Biochemist: The target is a GntR C-terminal domain-containing protein from a Deltaproteobacteria bacterium.

Target sequence: MRLQDVREDHFIREALETATIQFAAQHLTRKDKDNLSEILDKQQICVDSNESEKLYQLDQMLHKYLAQVGHSDRVWNVIENAKLQLNRVRMLTYPMAGYMQIIVDQHREIVERLCSGDVEKAVAAMKHHLNDVLQRFEILIKDYPDYFI

Starting binder: MSPRDALIFFLVKVKYGGGFELDDPDLKKVLEAVEKVGNEDLKKGFEHYKKTMDATELEAAVKKWLKQ

This is the structural model for those sequences.
Amino acid sequence: MRLQDVREDHFIREALETATIQFAAQHLTRKDKDNLSEILDKQQICVDSNESEKLYQLDQMLHKYLAQVGHSDRVWNVIENAKLQLNRVRMLTYPMAGYMQIIVDQHREIVERLCSGDVEKAVAAMKHHLNDVLQRFEILIKDYPDYFI
Amino acid sequence: MSPRDALIFFLVKVKYGGGFELDDPDLKKVLEAVEKVGNEDLKKGFEHYKKTMDATELEAAVKKWLKQ
């Protein structure tokens, strides 16, 4: 996995996951809001208990849920494929100081803006979150390039 | 988690995460990875870390091992 591959996968993710936030805003139900809140609460419990693998699974669950609001299953399949290489190493960023809490805080802002109908800020929050993810991967690639080849 | 992943997870925790408490469950996973690989430089680096909280030798050993 080269830095170029990571940046291109990020480009795909940012384009699609920001677009699915816009789409979700048009289809979000009260049940969706409740389900998203429950996922976020479970994520916070994982951060509080230092459960990295469980947080990873809930991280994926949140992104998948957001991309599927409004029945965009095919779009999620494309997003998931762009993430395959990075998913393998996603958890290696979690031990960075305070980062698991930052992840949950960023997820909460995305969901809060989406649920309040502030679509523009929800899109910006998703973009910021994905850019932060990229910056964390770039640290790992810089420090351990031979792991990624 | 593979031995490769466990060793990188450890180094990230030490370098960017403030290190491990001796009773941290994740430290056991790192020890298991070091023992499974069986590389003497990794063992020495890990033991040095436990004595000094300095991961420099372990990181060098991991980087060398990754090239193999």

Structural biologist: All structures and changes in binding here are computed predictions, not measurements.

Biochemist: Do the binder substitutions D5→G and K63→Y increase predicted binding, decrease it or leave it unchanged?

Structural biologist: They decrease predicted binding. In helix 1, glycine cannot keep D5's hydrogen bond to the target's Y147. In helix 4, Y63 gives up lysine's packing against the target's Y144.

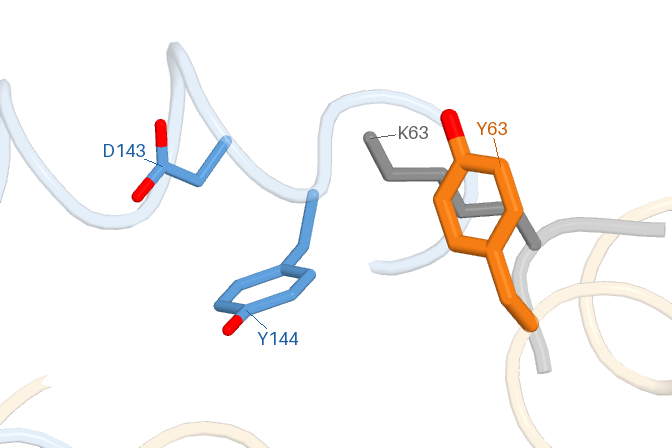
K63→Y near the target's D143 and Y144, with the old side chain gray, the new one orange and target residues blue. In every panel, a dashed line is a polar contact in that particular model; the discussion ignores those that don't recur across predictions.

Biochemist: Is the binder predicted to be worse after V12→Y and L66→Q?

Structural biologist: Yes, far worse in the prediction, with no reliable placement on the target. V12 originally rests against the target's P95 and M96, and L66 against Y147. Tyrosine may be too bulky, or glutamine too polar.

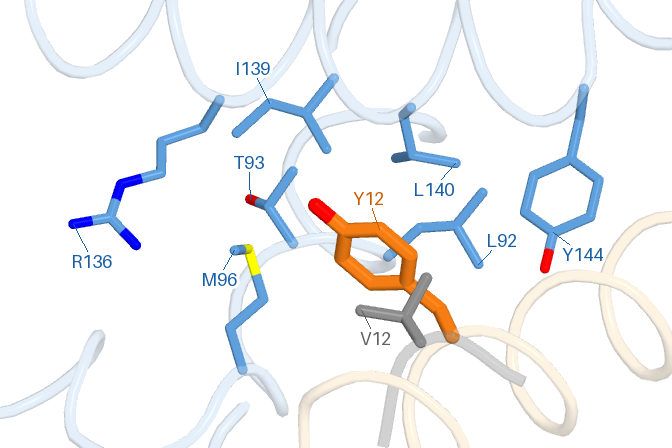
V12→Y amid the target's L92, M96, L140 and Y144.

Biochemist: Would Y16→I with K63→L raise or lower predicted binding?

Structural biologist: Lower it sharply, the model suggests. Isoleucine keeps hydrophobic contact with the target's M96 and I139, but Y16's hydrogen bonds to D143 and the A97 backbone disappear. Although L63 touches the target's Y144 and Y147, the binder shifts, and its R4 and D5 release Y147.

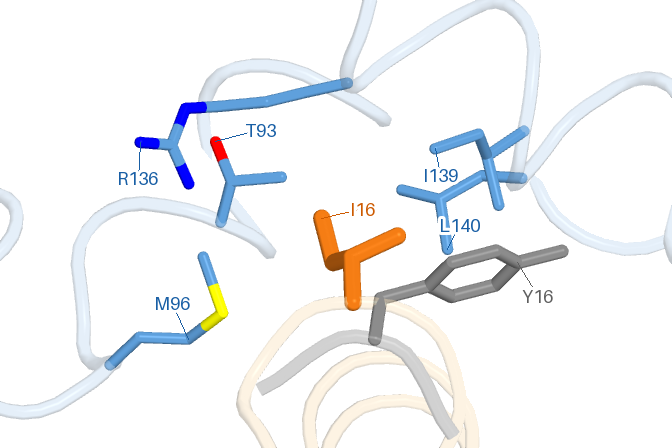
Y16→I near the target's M96, I139 and L140, with the old binder overlaid on the new pose.

Biochemist: Does the Y16→E, K36→S variant gain or lose computed affinity?

Structural biologist: It loses much of its predicted affinity. Glutamate puts a negative charge beside the target's D143, probably an unfavorable pairing, and the binder's K15 loses its salt bridge there. Position 36, in helix 2, makes no lasting contact either way.

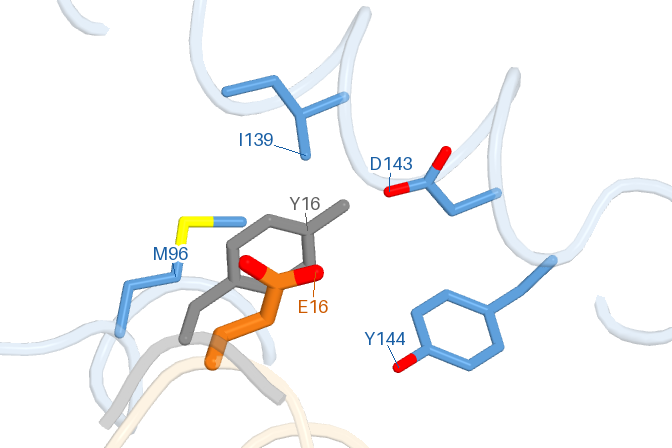
Y16→E beside the target's M96, I139, D143 and Y144.

Biochemist: Is L11→A with K15→R expected to bind worse than the current lead, still the starting design?

Structural biologist: Yes, it is expected to. Alanine still touches the target's Y144, and arginine preserves the D143 salt bridge, but the binder's E59 stops packing on Y144. Alanine's smaller surface may support that ring less well.

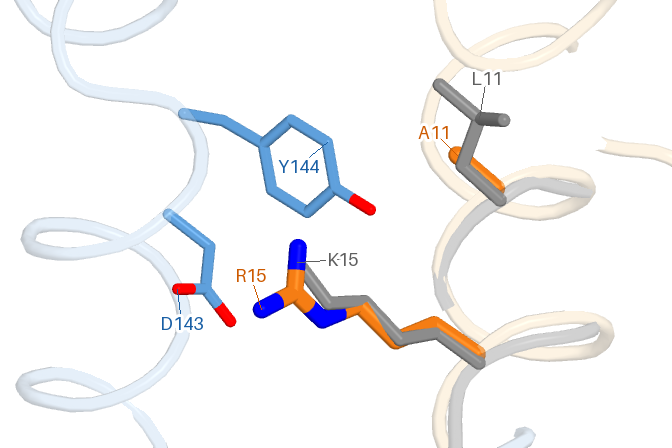
L11→A and K15→R by the target's D143 and Y144.

Biochemist: How would you classify I8→L with K67→E?

Structural biologist: As a decrease in computed binding. Leucine retains the target's L92 and Y147 but misses Y144, which the binder's E59 also releases. In helix 4, K67's contact with the target's D146 vanishes, plausibly because acid now faces acid.

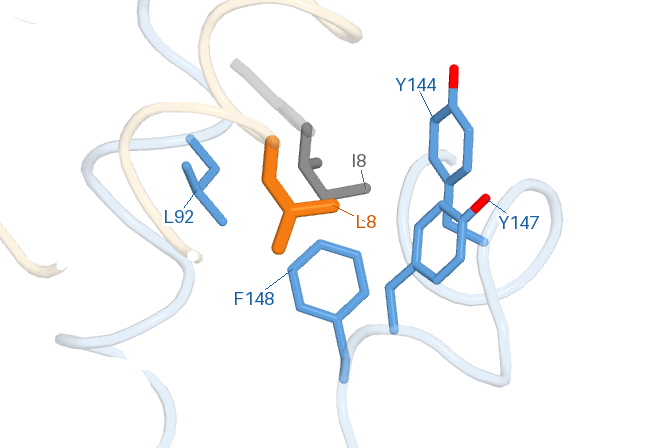
I8→L among the target's L92, Y144, Y147 and F148.

Biochemist: Are G17→A and W65→F predicted to make a worse binder?

Structural biologist: Yes, according to the model. Alanine, in the loop after helix 1, adds packing on the target's A97, while position 65 has no stable target contact. The binder's R4 and D5 lose Y147, a distant change these local contacts don't explain.

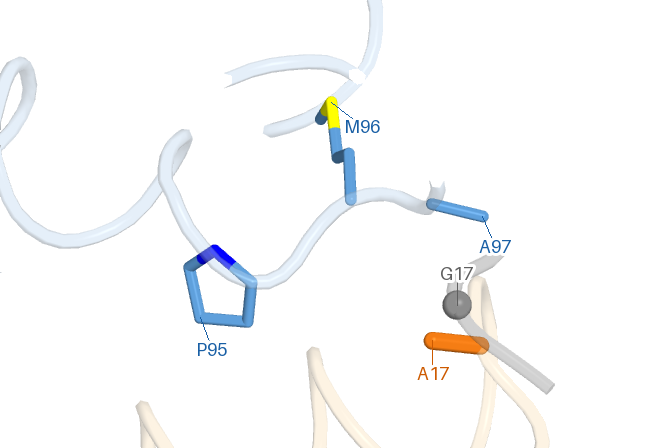
G17→A beside the target's P95, M96 and A97.

Biochemist: Which way would D5→N with K63→R be expected to move binding?

Structural biologist: Down, most likely. N5 trades the target's Y147 for a hydrogen bond to the R88 backbone and packing on L92. R63 only grazes the target's Y144, and the binder's I8 and E59 lose that ring too, perhaps outweighing the new contacts.

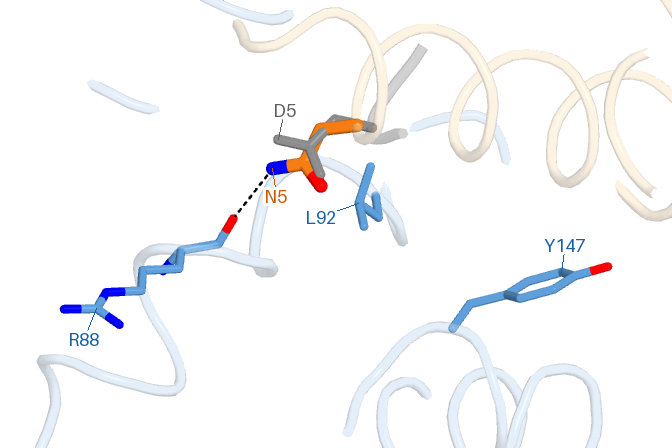
D5→N near the target's R88, L92 and Y147.

Biochemist: Is modelled affinity gained or lost with K15→M and E59→R?

Structural biologist: The prediction is a loss. Neutral methionine cannot form K15's salt bridge with the target's D143, and arginine in helix 4 abandons E59's hydrogen bond and packing with Y144. Either could matter.

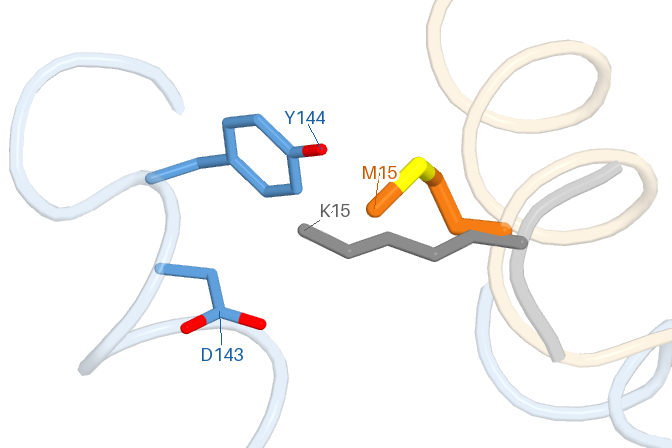
K15→M near the target's D143 and Y144.

Biochemist: Is I8→Q with F9→L predicted to bind worse than the current lead?

Structural biologist: Yes, it is. Glutamine reaches the target's F148 and hydrogen-bonds to the Y147 backbone, but leaves Y144. The smaller L9 keeps the target's P95 and loses L92, while the binder's R4 and D5 let go of Y147.

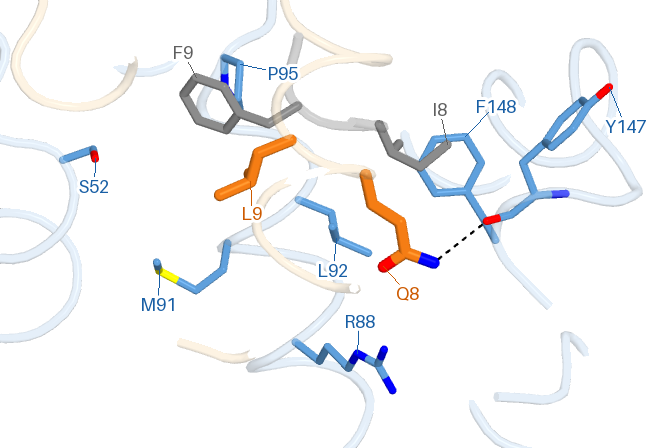
I8→Q and F9→L facing the target's L92, P95, Y147 and F148.

Biochemist: What is the effect of D5→N with D26→N?

Structural biologist: Predicted binding increases, and this variant becomes the current lead. N5 again swaps the target's Y147 for the R88 backbone and L92. In helix 2, D26 scarcely reaches the target's N50, whereas N26 hydrogen-bonds to its backbone and to S52. Unlike charged aspartate, asparagine can donate hydrogen bonds, which may suit both sites. Since D5→N fared worse alongside K63→R, its partner evidently matters.

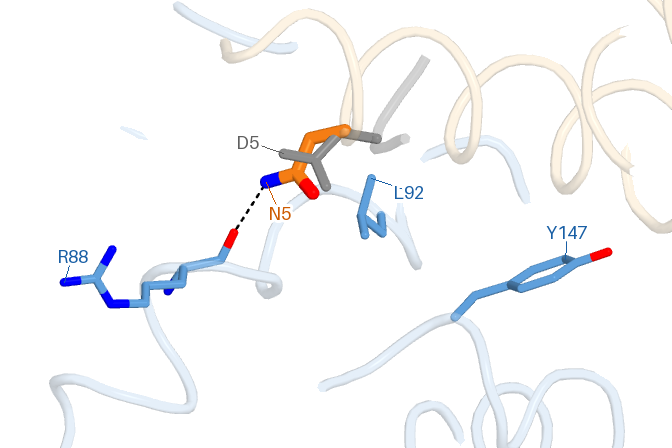
D5→N by the target's R88, L92 and Y147.

Biochemist: Is that new lead expected to be worse after I8→E and Y16→F?

Structural biologist: Yes, it is modelled to bind worse. Phenylalanine keeps packing on the target's M96 and I139 but lacks the hydroxyl that bonds to D143. Glutamate places a charge against the target's hydrophobic L92 and F148, probably a poor match.

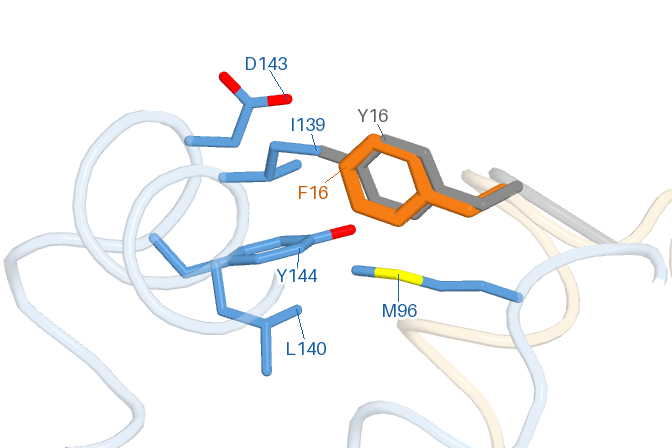
Y16→F among the target's M96, I139, L140 and D143.

Biochemist: Would F9→M with K63→L raise or lower computed binding?

Structural biologist: The prediction is a substantial drop. F9's ring now covers the target's S52, M91, L92 and P95, whereas flexible methionine only brushes L92 and P95. L63 gains the target's Y147, but the binder's N5 loses its bond to the R88 backbone.

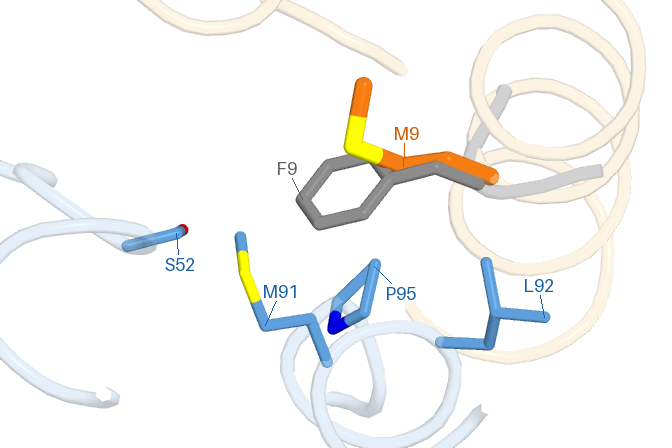
F9→M facing the target's S52, M91, L92 and P95.

Biochemist: Does the V12→L, L58→M variant gain or lose modelled affinity?

Structural biologist: It gains predicted affinity, and both substitutions are carried forward. Valine touches the target's P95 and L140; the longer leucine spans L92, P95, Y144 and Y147, apparently filling this hydrophobic patch better. The binder's Y16 now packs on the target's Y144, while K15 loses its D143 salt bridge. M58, in helix 4, has no lasting target contact, though it could act indirectly.

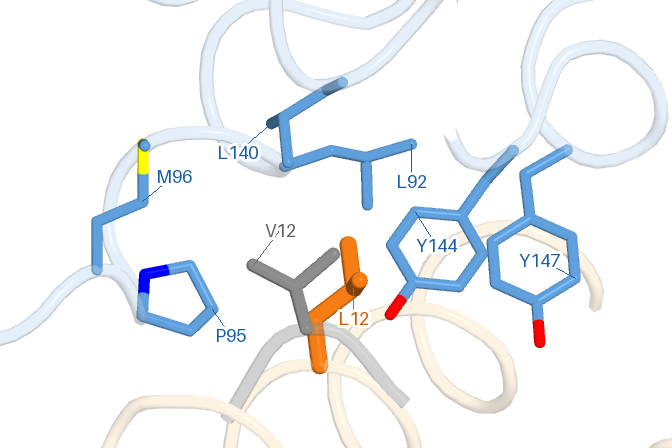
V12→L among the target's L92, P95, L140, Y144 and Y147.

Biochemist: Is F9→E with Y16→F expected to bind worse than this lead?

Structural biologist: Yes, it should be much worse, and the model finds no convincing pose. In the lead, F9 lies on the target's P95, and Y16 on L140 and Y144. Charge on that nonpolar proline is a plausible problem, but the missing hydroxyl could contribute.

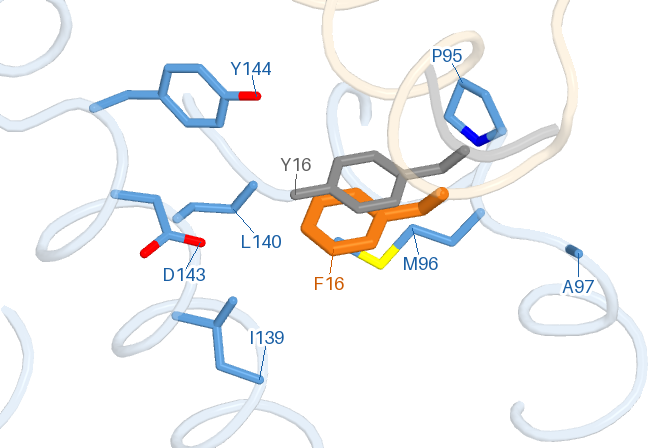
Y16→F near the target's M96, L140, D143 and Y144.

Biochemist: How do you classify L12→V with L27→F?

Structural biologist: Binding is predicted to decrease. Valine retreats to the target's P95 and L140, giving up L92, Y144 and Y147, and the return of the binder's K15 salt bridge apparently doesn't compensate. This supports leucine at 12, although F27, in helix 2 without steady target contact, might share responsibility.

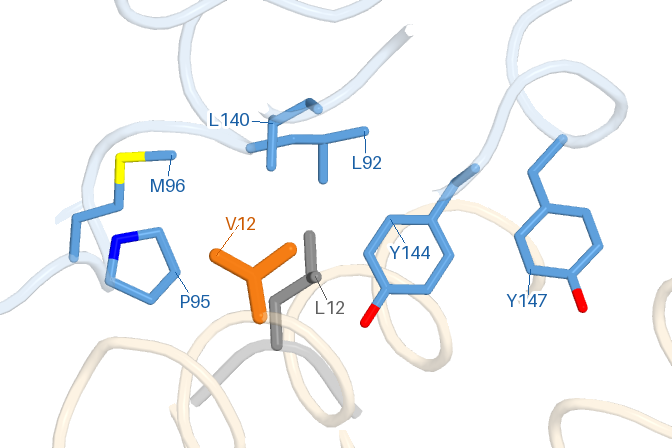
L12→V amid the target's L92, P95, L140, Y144 and Y147.

Biochemist: Is the binder predicted to be worse with K15→F and N26→H?

Structural biologist: Yes, considerably worse in the model. Histidine keeps the hydrogen bond to the target's S52 but loses the one to the N50 backbone. F15, like lysine, hardly meets the target's Y144, and the binder's M1 and N5 lose their bonds to E53 and R88.

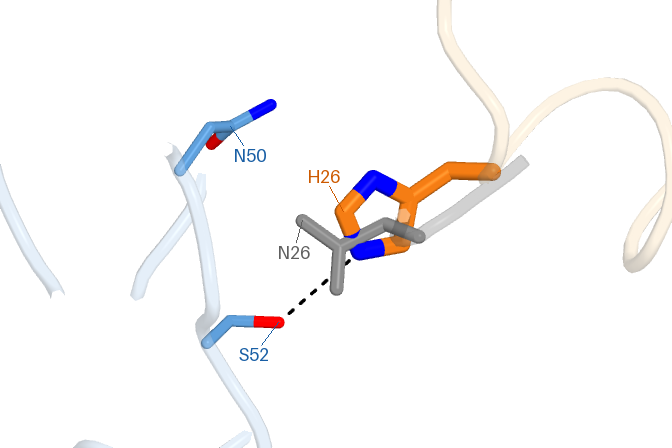
N26→H beside the target's N50 and S52.

Biochemist: Would Y16→E with P25→G raise or lower predicted binding?

Structural biologist: Lower it greatly, by prediction, leaving no trustworthy pose. Glutamate replaces the ring lying on the target's L140 and Y144. Glycine removes the proline that packs on the target's N50 and E51, and may loosen helix 2.

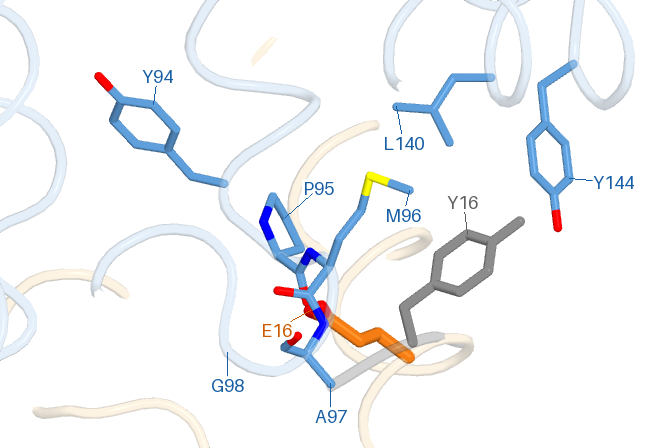
Y16→E near the target's M96, L140 and Y144, with the variant overlaid on the earlier design's pose.

Biochemist: Does the K13→Q, K15→H variant gain or lose computed affinity?

Structural biologist: It shows a large predicted loss, which the contacts explain poorly. Q13 still packs on the target's P95, and H15 still only skims Y144. The binder's L12 does lose Y147, and removing positive charge might also matter.

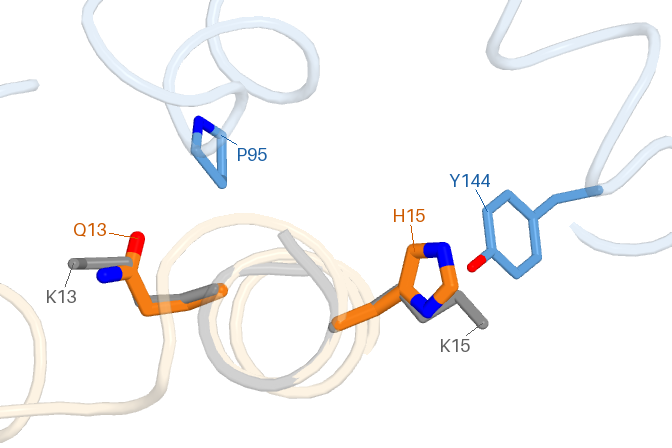
K13→Q and K15→H near the target's P95 and Y144.

Biochemist: Which design is best overall?

Structural biologist: The one carrying D5→N, V12→L, D26→N and L58→M. It is predicted to bind far better than the start, with a confidently modelled interface.

Final binder: MSPRNALIFFLLKVKYGGGFELDDPNLKKVLEAVEKVGNEDLKKGFEHYKKTMDATEMEAAVKKWLKQ

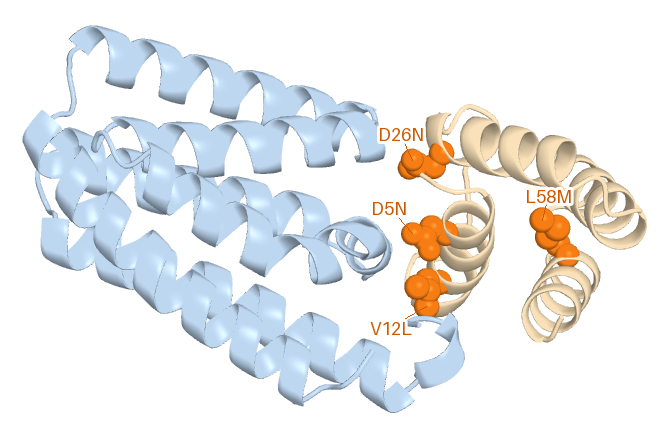
The final complex, with the target pale blue, the binder pale orange and side chains that differ from the start as orange spheres.

Biochemist: What does this target want from a binder?

Structural biologist: The predictions favor a hydrophobic face on helix 1 against the target's L92, P95, L140, Y144 and Y147. That means isoleucine at binder position 8, phenylalanine at 9, leucine at 11 and 12, and tyrosine at 16, with L66 supporting from helix 4.

Around that face, they favor hydrogen bonds to the target's backbone: binder R4 to D146 and Y147, N5 to R88, and N26 to N50, along with its bond to S52. The binder's P25 packs on the target's N50 and E51, and its K29 forms a salt bridge with E53.

They disfavor acids at binder positions 8, 9 and 16, a bulky ring at 12, and replacing Y16 or the lysines at 13, 15 and 63. Because every variant pairs substitutions, each preference for a single position remains an inference.